Q: The site on this FPG-type domain-containing protein from Nitrospira sp. centres on a strand, with backbone groups available for hydrogen bonding amid aromatic, polar and charged side chains. How does a 69-residue minibinder satisfy such mixed chemistry?

The target is: MKALVSQFHAIDITQLNRGGWLHPSTTYDWVWRTSKGAHVVTVTIAVRESALELSFPMESTRVLQRVSLAYSAGPHGGKRPWFTCPQCQRRVGVLYHIPSRPFFCRRCYSLAYPSQYHPRDRSYGRQHRMI

The starting binder is: MSERRRRINEKLERRHLEAAEREGLDVGSYILGWNEDTDNKATFALYDENGRVLARRRYNKKELDAIDQ

Backbone model:
């Protein structure tokens, strides 16, 4: 049975872009917590001209994973950013991680979406409106 | 990371997480970021478990120095 995307931490490039976290010369820590406020993992991210450098613990050491960024024409003008998955080289909008493993895309981790849920807070409306 | 950034990070983390607890906000993750060029600008952002922004605050040099006093 496939693991669900909800079991992984997700880094969404649209969220990063909207928040201003893709400007070069920015360095930040992203810290995930449990529902009770316990620390889970800190990922240090350094933004470069065409890539992110992700630093995080794995086993007894600290690893650096470089994730290339790519751009396509956006539907509203400008450029739409993408991650280039470090394993399969596909352009993706989301990378997934848990503390003992690197950042890879949904396909490389064989993750499933929850079949019973659609995110209702975003631009889902086409499917609902057409029905 | 400089010792100044480390001291300020600890104080900002405490300040924001304690305020979120007082307001009953369920924090799933947070970001604390710095401009590498100057050490004079920082941003703190809190996210819920679904990745939605709960709070966001930018700090200039004067504010960061006051936090580090």
């Amino acid at each position: 049975m496939k693991a669900l995307v909800s079991q992984f931490h997700a880094i969404d490039i649209t969220q990063l872009n909207r928040g201003g976290w893709l400007h070069p010369s920015t360095t930040y820590d992203w810290v995930w917590r449990t529902s009770k406020g316990a620390h889970v993992v800190t990922v240090t991210i350094a933004v470069r001209e065409s890539a992110l450098e992700l630093s995080f613990p794995m086993e007894s050491t600290r690893v650096l994973q470089r994730v290339s960024l790519a751009y396509s024409a956006g539907p509203h003008g400008g450029k739409r950013p993408w991650f280039t998955c470090p394993q399969c080289q596909r352009r993706v909008g989301v990378l997934y991680h848990i503390p003992s493993r690197p950042f890879f895309c949904r396909r490389c981790y064989s993750l499933a979406y929850p079949s019973q849920y659609h995110p209702r807070d975003r631009s889902y409306g086409r499917q609902h409106r057409m029905i | 990371m400089s010792e100044r950034r480390r001291r300020i990070n600890e104080k900002l983390e405490r300040r924001h997480l304690e305020a979120a607890e007082r307001e009953g906000l369920d924090v799933g993750s947070y970001i604390l970021g710095w401009n590498e060029d100057t050490d004079n600008k920082a941003t703190f952002a809190l996210y819920d478990e679904n990745g939605r922004v709960l709070a966001r605050r930018r700090y200039n040099k004067k504010e960061l120095d006051a936090i580090d006093q």

A: In the starting model, it pairs its first strand with the target's. Binder G28, Y30, L32 and W34 make backbone hydrogen bonds to target R33, V31, D29 and T27, respectively. All structures and outcomes here are computed, with no experimental confirmation. Each mutant is compared with the parent sequence, meaning the best binder so far.

Q: Evaluate Y30D: better binder, worse binder, or equivalent?

A: A far worse binder, by prediction. Besides pairing through its backbone, binder Y30 rests against target V31 and R33. With aspartate, no reliable binding arrangement emerges. A short, charged side chain probably cannot replace the ring's packing, and aspartate is also a poor strand former.

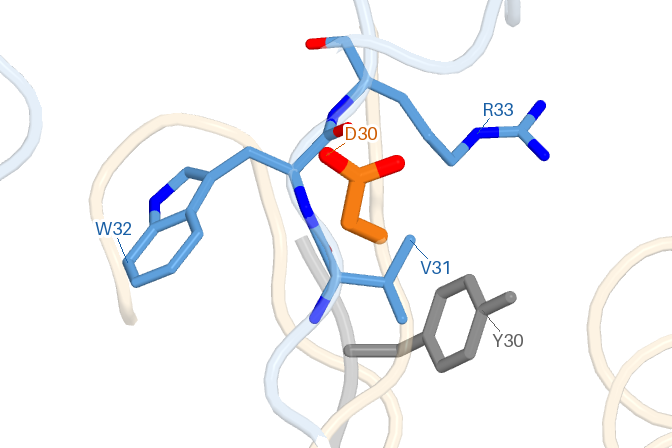
Y30D overlaid on the parent's pose near target V31, W32 and R33, with the old side chain gray, the new one orange and target residues blue. These views use one predicted model apiece and draw its polar contacts as dashes; the text goes by what most predictions agree on, which may be fewer bonds.

Q: Classify the S29A mutant as affinity-enhancing, affinity-reducing, or neutral.

A: Strongly affinity-reducing, as modelled. Binder S29, on the pairing strand, hydrogen-bonds to target W30 and lies against W32. Alanine lacks only the hydroxyl, yet the binder's placement becomes uncertain, suggesting that this hydrogen bond matters.

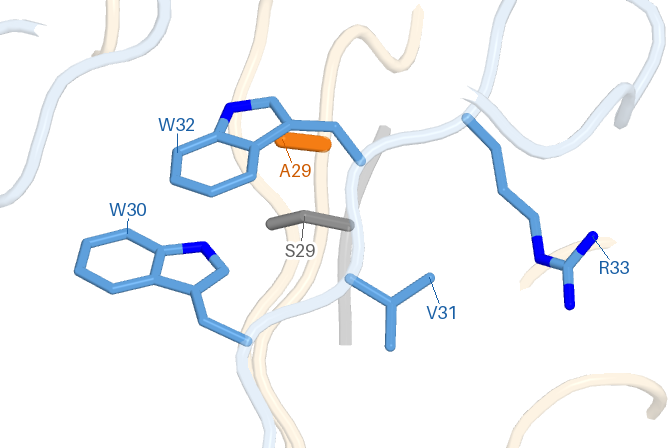
S29A beside target W30, V31, W32 and R33.

Q: How would you describe the impact of V27I+N35E+D37N+R52K on binding?

A: Very negative, the prediction says. Binder V27 only grazes target R33 and T34, binder N35 and D37 graze target S25, and binder R52 has no lasting partner. The mutant cannot be placed reliably, which these marginal contacts do not explain.

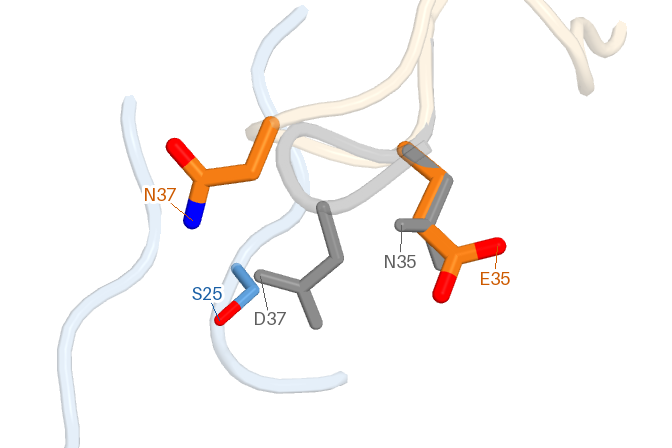
D37N and N35E near target S25.

Q: What's the verdict on N35S+D37W+R52E+R56E?

A: Unfavourable, with weaker predicted binding. Binder R56, on the third strand, hydrogen-bonds to the backbone of target G19; glutamate scarcely reaches it, and the other new residues find no steady partners. The binder shifts, and its E36 loses hydrogen bonds to target S25 and T27, although its E13 gains a salt bridge to target R33. No single swap can be blamed.

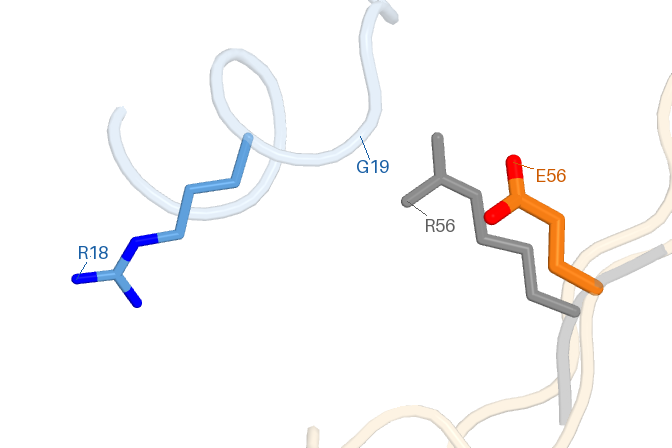
R56E near target R18 and G19.

Q: Is L32I+G33E+N35A+D37N a better, worse or equivalent binder?

A: Far worse in the model, with no dependable fit. In the parent sequence, L32 pairs with target D29, while G33 sits just at the edge of target W21, T27 and Y28. Glutamate might crowd that space, but the accompanying swaps leave the cause open.

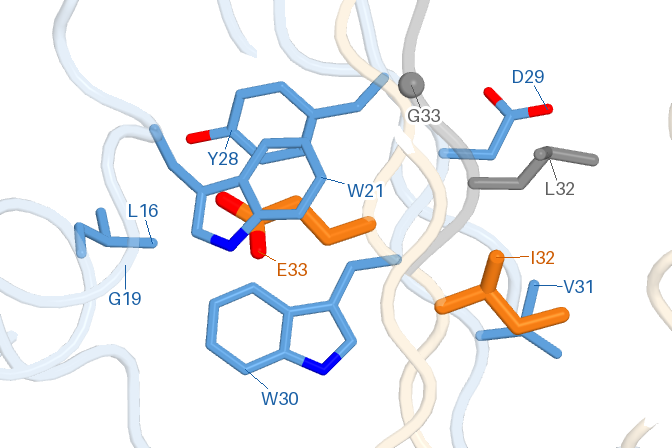
L32I and G33E overlaid on the parent's pose, near target W21, Y28, D29 and W30.

Q: How does I31L classify for affinity?

A: Neutral, as predicted. Leucine occupies the same aromatic patch as isoleucine, formed by target W21, Y28 and W30. Binder Y47 and R56 lose their hydrogen bonds to the target, but an equally large hydrophobic side chain seems to serve about as well.

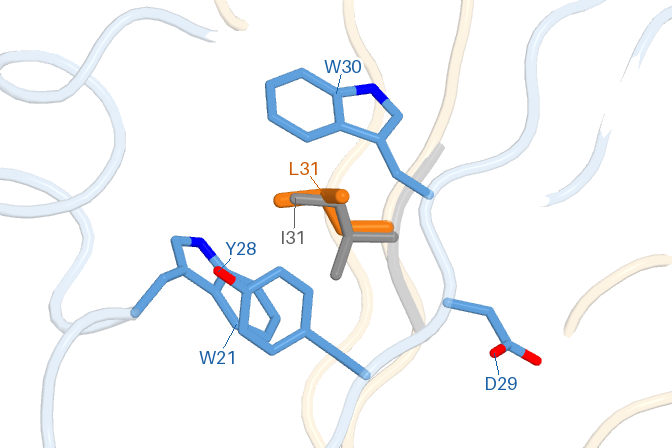
I31L among target W21, Y28 and W30.

Q: What impact does S29L have on binding?

A: A strongly negative one is expected. Leucine contacts target W30, V31 and W32 but cannot make serine's hydrogen bond. Despite some new contacts elsewhere, binder Y30 comes off target R33 and binder G51 loses its bond to target Q15. Together with S29A, this suggests that the position needs a small polar group.

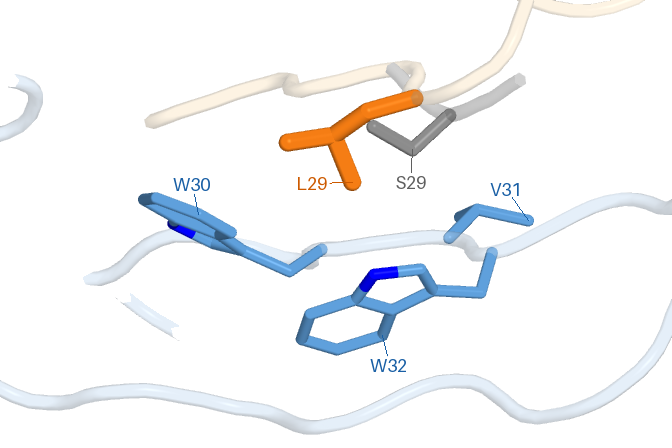
S29L beside target W30, V31 and W32.

Q: And the verdict on E36G+A45L+R52Y+R56K?

A: Unfavourable, with much weaker computed binding and no trustworthy placement. Binder E36, in the loop after the pairing strand, hydrogen-bonds to target S25 and T27 and forms a salt bridge with target R48. Glycine removes the side chain and adds flexibility, a plausible cost, though the other swaps may contribute.

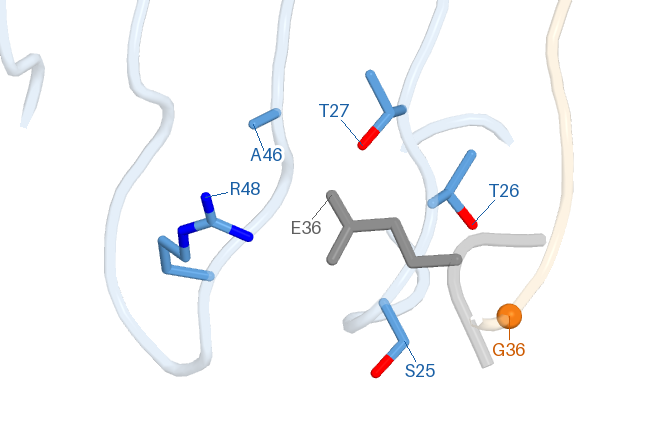
E36G overlaid on the parent's pose, near target S25, T27 and R48.

Q: Evaluate G33A+Y47N+R52I+R56K: better, worse, or equivalent?

A: A worse binder, by prediction. Binder Y47, on the second strand, touches target Q15 and hydrogen-bonds to W21; the shorter asparagine does neither, and binder G51 also lets go of Q15. Binder A33 and K56 now contact target W21, with K56 keeping the bond to target G19, but apparently that does not compensate.

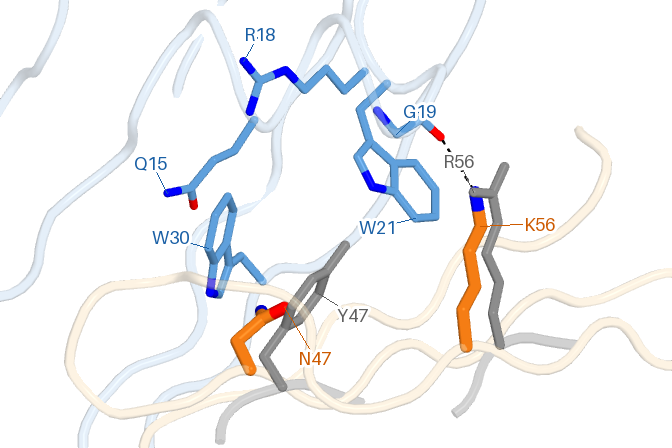
R56K and Y47N near target Q15, G19, W21 and W30.

Q: Is I31L+L32F+E36Q+Y47W affinity-enhancing, affinity-reducing, or neutral?

A: Sharply affinity-reducing in the model, which finds no convincing complex. E36Q removes the charge that pairs with target R48, while L32F and Y47W add bulk near target D29 and Q15. I31L is tolerated alone, so suspicion falls on the others or on the combination.

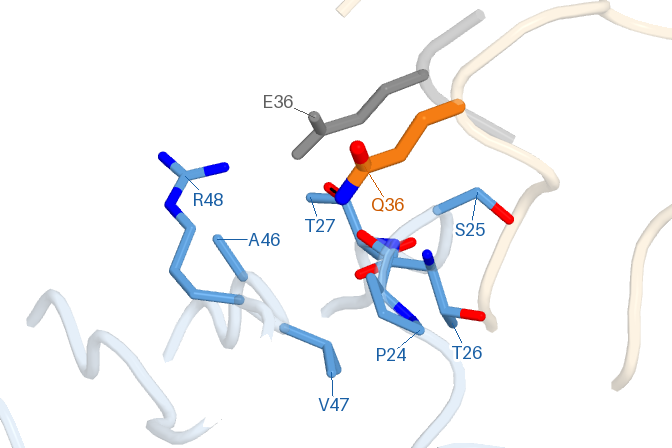
E36Q near target S25, T27 and R48.

Q: How would you describe the impact of L17P?

A: Very negative, as computed. Binder L17 reaches from the first helix to target R33, which proline hardly contacts. Binder Y47 gains contact with target W30, while binder R56 loses its bond to target G19. Proline lacks a backbone NH and may also disrupt the helix.

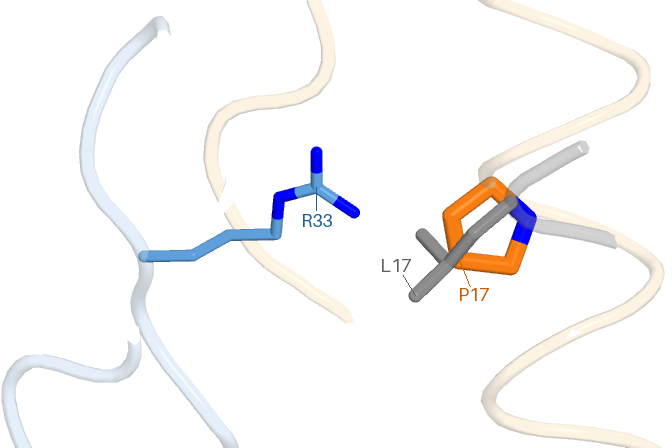
L17P near target R33, with the old binder overlaid on the new pose.

Q: What's the verdict on L32V?

A: Favourable: predicted binding improves, and this becomes the parent sequence. Valine keeps the backbone bond to target D29, so the contacts do not explain the gain. Its side chain branches at the beta carbon, a shape that favours strands and may steady the pairing.

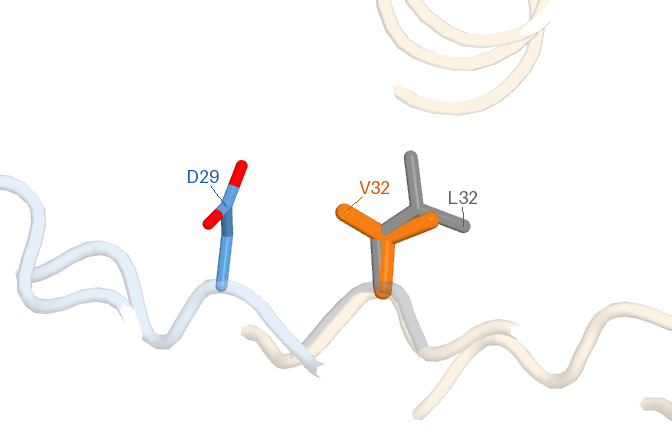
L32V opposite target D29.

Q: Is I31L+V32I+T43I+R56E better, worse, or equivalent?

A: A better binder in the prediction, and all four swaps carry forward. Binder L31 contacts target Y28 and W30, I32 keeps the backbone pairing, and I43 offers target W21 a more hydrophobic neighbour than threonine. Binder R58 takes over from R56 in bonding to target G19, while binder Y47 loses its bond to W21. Better cover for that tryptophan may help, but no swap is isolated.

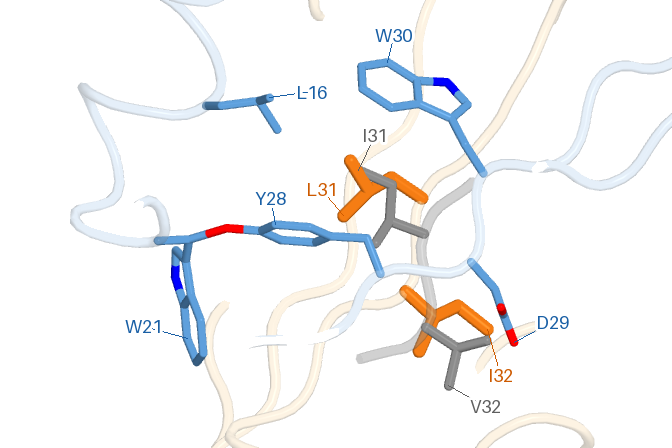
I31L and V32I near target W21, Y28, D29 and W30.

Q: Classify L17Y+Y30Q+K41N+R52Y for affinity.

A: Greatly affinity-reducing, as modelled. Binder Y17 still meets target R33, and binder Q30 retains its contacts with target V31 but no longer lies against R33. Binder G51 loses its bond to target Q15, though binder Y47 gains one. As with Y30D, the missing ring is a plausible cause.

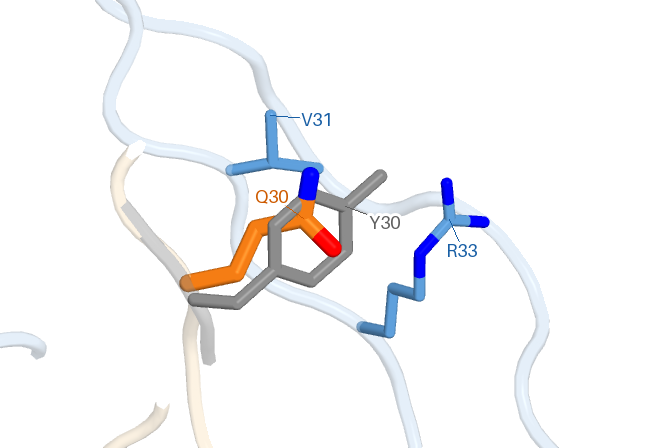
Y30Q beside target V31 and R33.

Q: What is the impact of L31I+I32L+I43V+N60T?

A: Strongly negative, according to the prediction. The contacts offer little explanation: binder I31 regains target W21, binder L32 and V43 keep their partners, and position 60 has none. Losing beta branching at binder position 32 would fit the L32V result, but that is an inference.

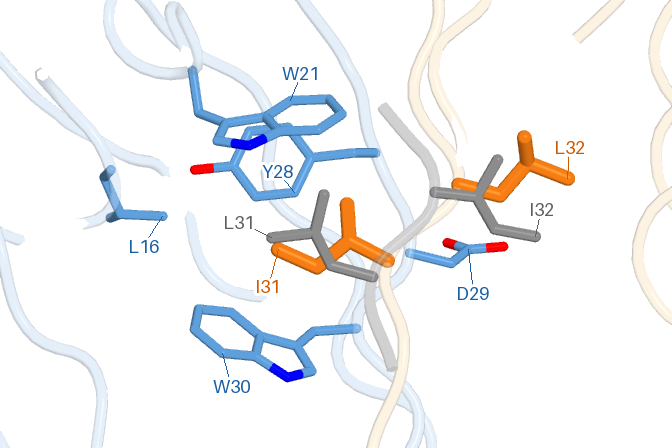
L31I and I32L near target W21, Y28, D29 and W30.

Q: Your verdict on G28D+N35D+R58Q+K62E?

A: Favourable: modelled binding improves, making this the parent sequence. Binder D28 keeps the backbone bond to target R33, and D35 gains a hydrogen bond to target S25. Binder Q58 trades target G19 for a hydrogen bond and packing with W21, which binder K41 now touches too. Binder E62 has no steady partner. The added polar contacts may be responsible, though the credit stays with the group.

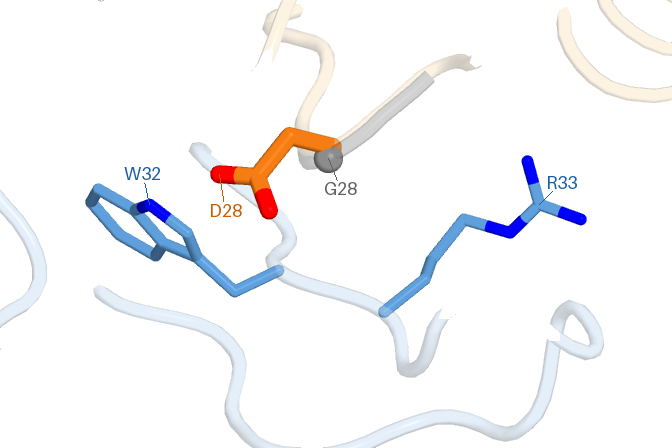
G28D beside target W32 and R33.

Q: Evaluate L31A+W34F+A42V+Q58V as a binder.

A: Far worse, by prediction, and it sits differently. Binder F34 pairs with target D29 instead of T27, and binder A31 meets target W30 and W32 instead of Y28 and W30. Binder V58 loses target W21. The strand appears to slip by two residues, perhaps because smaller side chains no longer hold it in register.

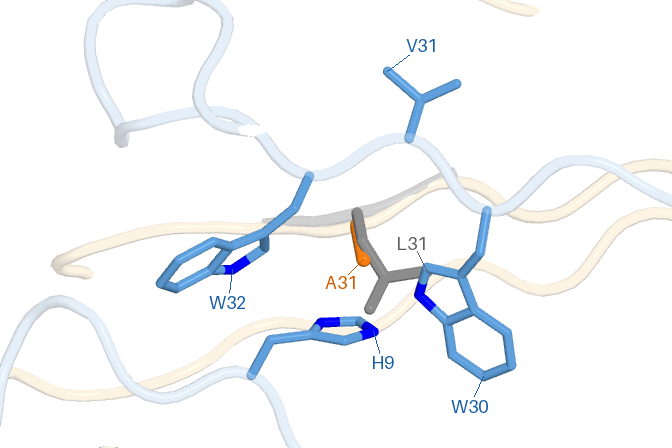
L31A near target W30, V31 and W32, with the old binder overlaid on the new pose.

Q: How would you classify D28N+L31N+E36N+Q58Y?

A: Affinity-reducing, as computed. The register moves again: binder N28 pairs with target S35 rather than R33, and binder N36 with target T27 rather than S25. Binder N31 leaves target Y28, and binder Y58 leaves target W21 for Q15, G19 and M130. Both slipped mutants replace binder L31 and Q58, hinting that one or both set the alignment.

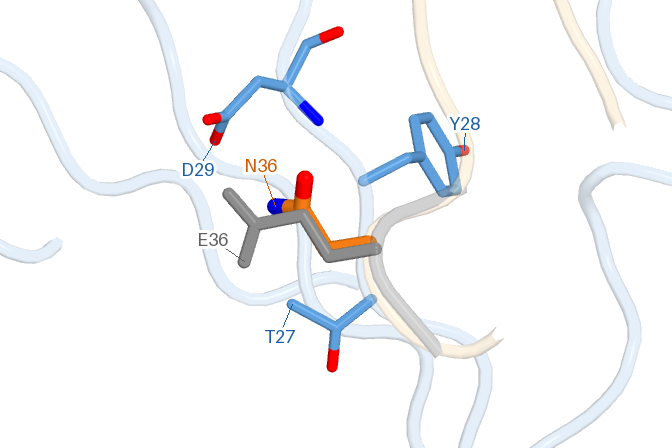
E36N near target T27, Y28 and D29, with the old binder overlaid on the new pose.

Q: How would you describe the impact of E63D?

A: Negligible, the prediction suggests, so the parent sequence stays. Neither acid makes lasting target contact from this spot in the binder's second helix, and the charge is conserved. Binder E36 regains contact with target S25, without evident benefit.

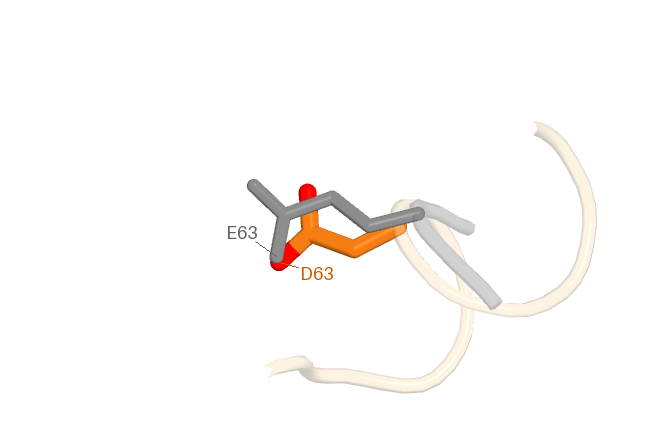
E63D, with no target residue close enough to be drawn.

Q: Which design comes out best overall?

A: The one carrying G28D+I31L+L32I+N35D+T43I+R56E+R58Q+K62E relative to the start. It is predicted to bind far better than the starting binder, with a confidently modelled interface.

Its sequence is: MSERRRRINEKLERRHLEAAEREGLDVDSYLIGWDEDTDNKAIFALYDENGRVLAERQYNKEELDAIDQ

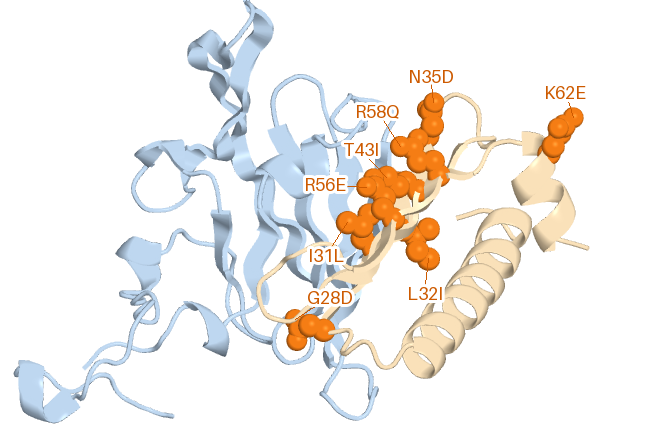
The final complex, with the target pale blue, the binder pale orange and side chains that differ from the start as orange spheres.

Q: So what does this target want from a binder?

A: The predictions favour a strand held in register, with binder positions 28, 30, 32, 34 and 36 bonding through the backbone to target R33, V31, D29, T27 and S25. Along it, they favour serine at 29 for target W30, tyrosine at 30 against target V31 and R33, leucine or isoleucine at 31 on the aromatic patch, and a beta-branched residue at 32. Binder L17 supports the contact with target R33 from the helix.

The surrounding preferences are less certain because they come from combined swaps. In the best design, binder K41, I43 and Q58 cover target W21, the binder's acidic stretch at 35 to 37 meets target S25 and T27, binder Y47 and G51 hold target Q15, and binder E56 forms a salt bridge with target R18.

The predictions argue against proline at binder position 17, removing the hydroxyl at 29 or the ring at 30, and, more tentatively, small or polar residues at 31 and loss of the acid at 36.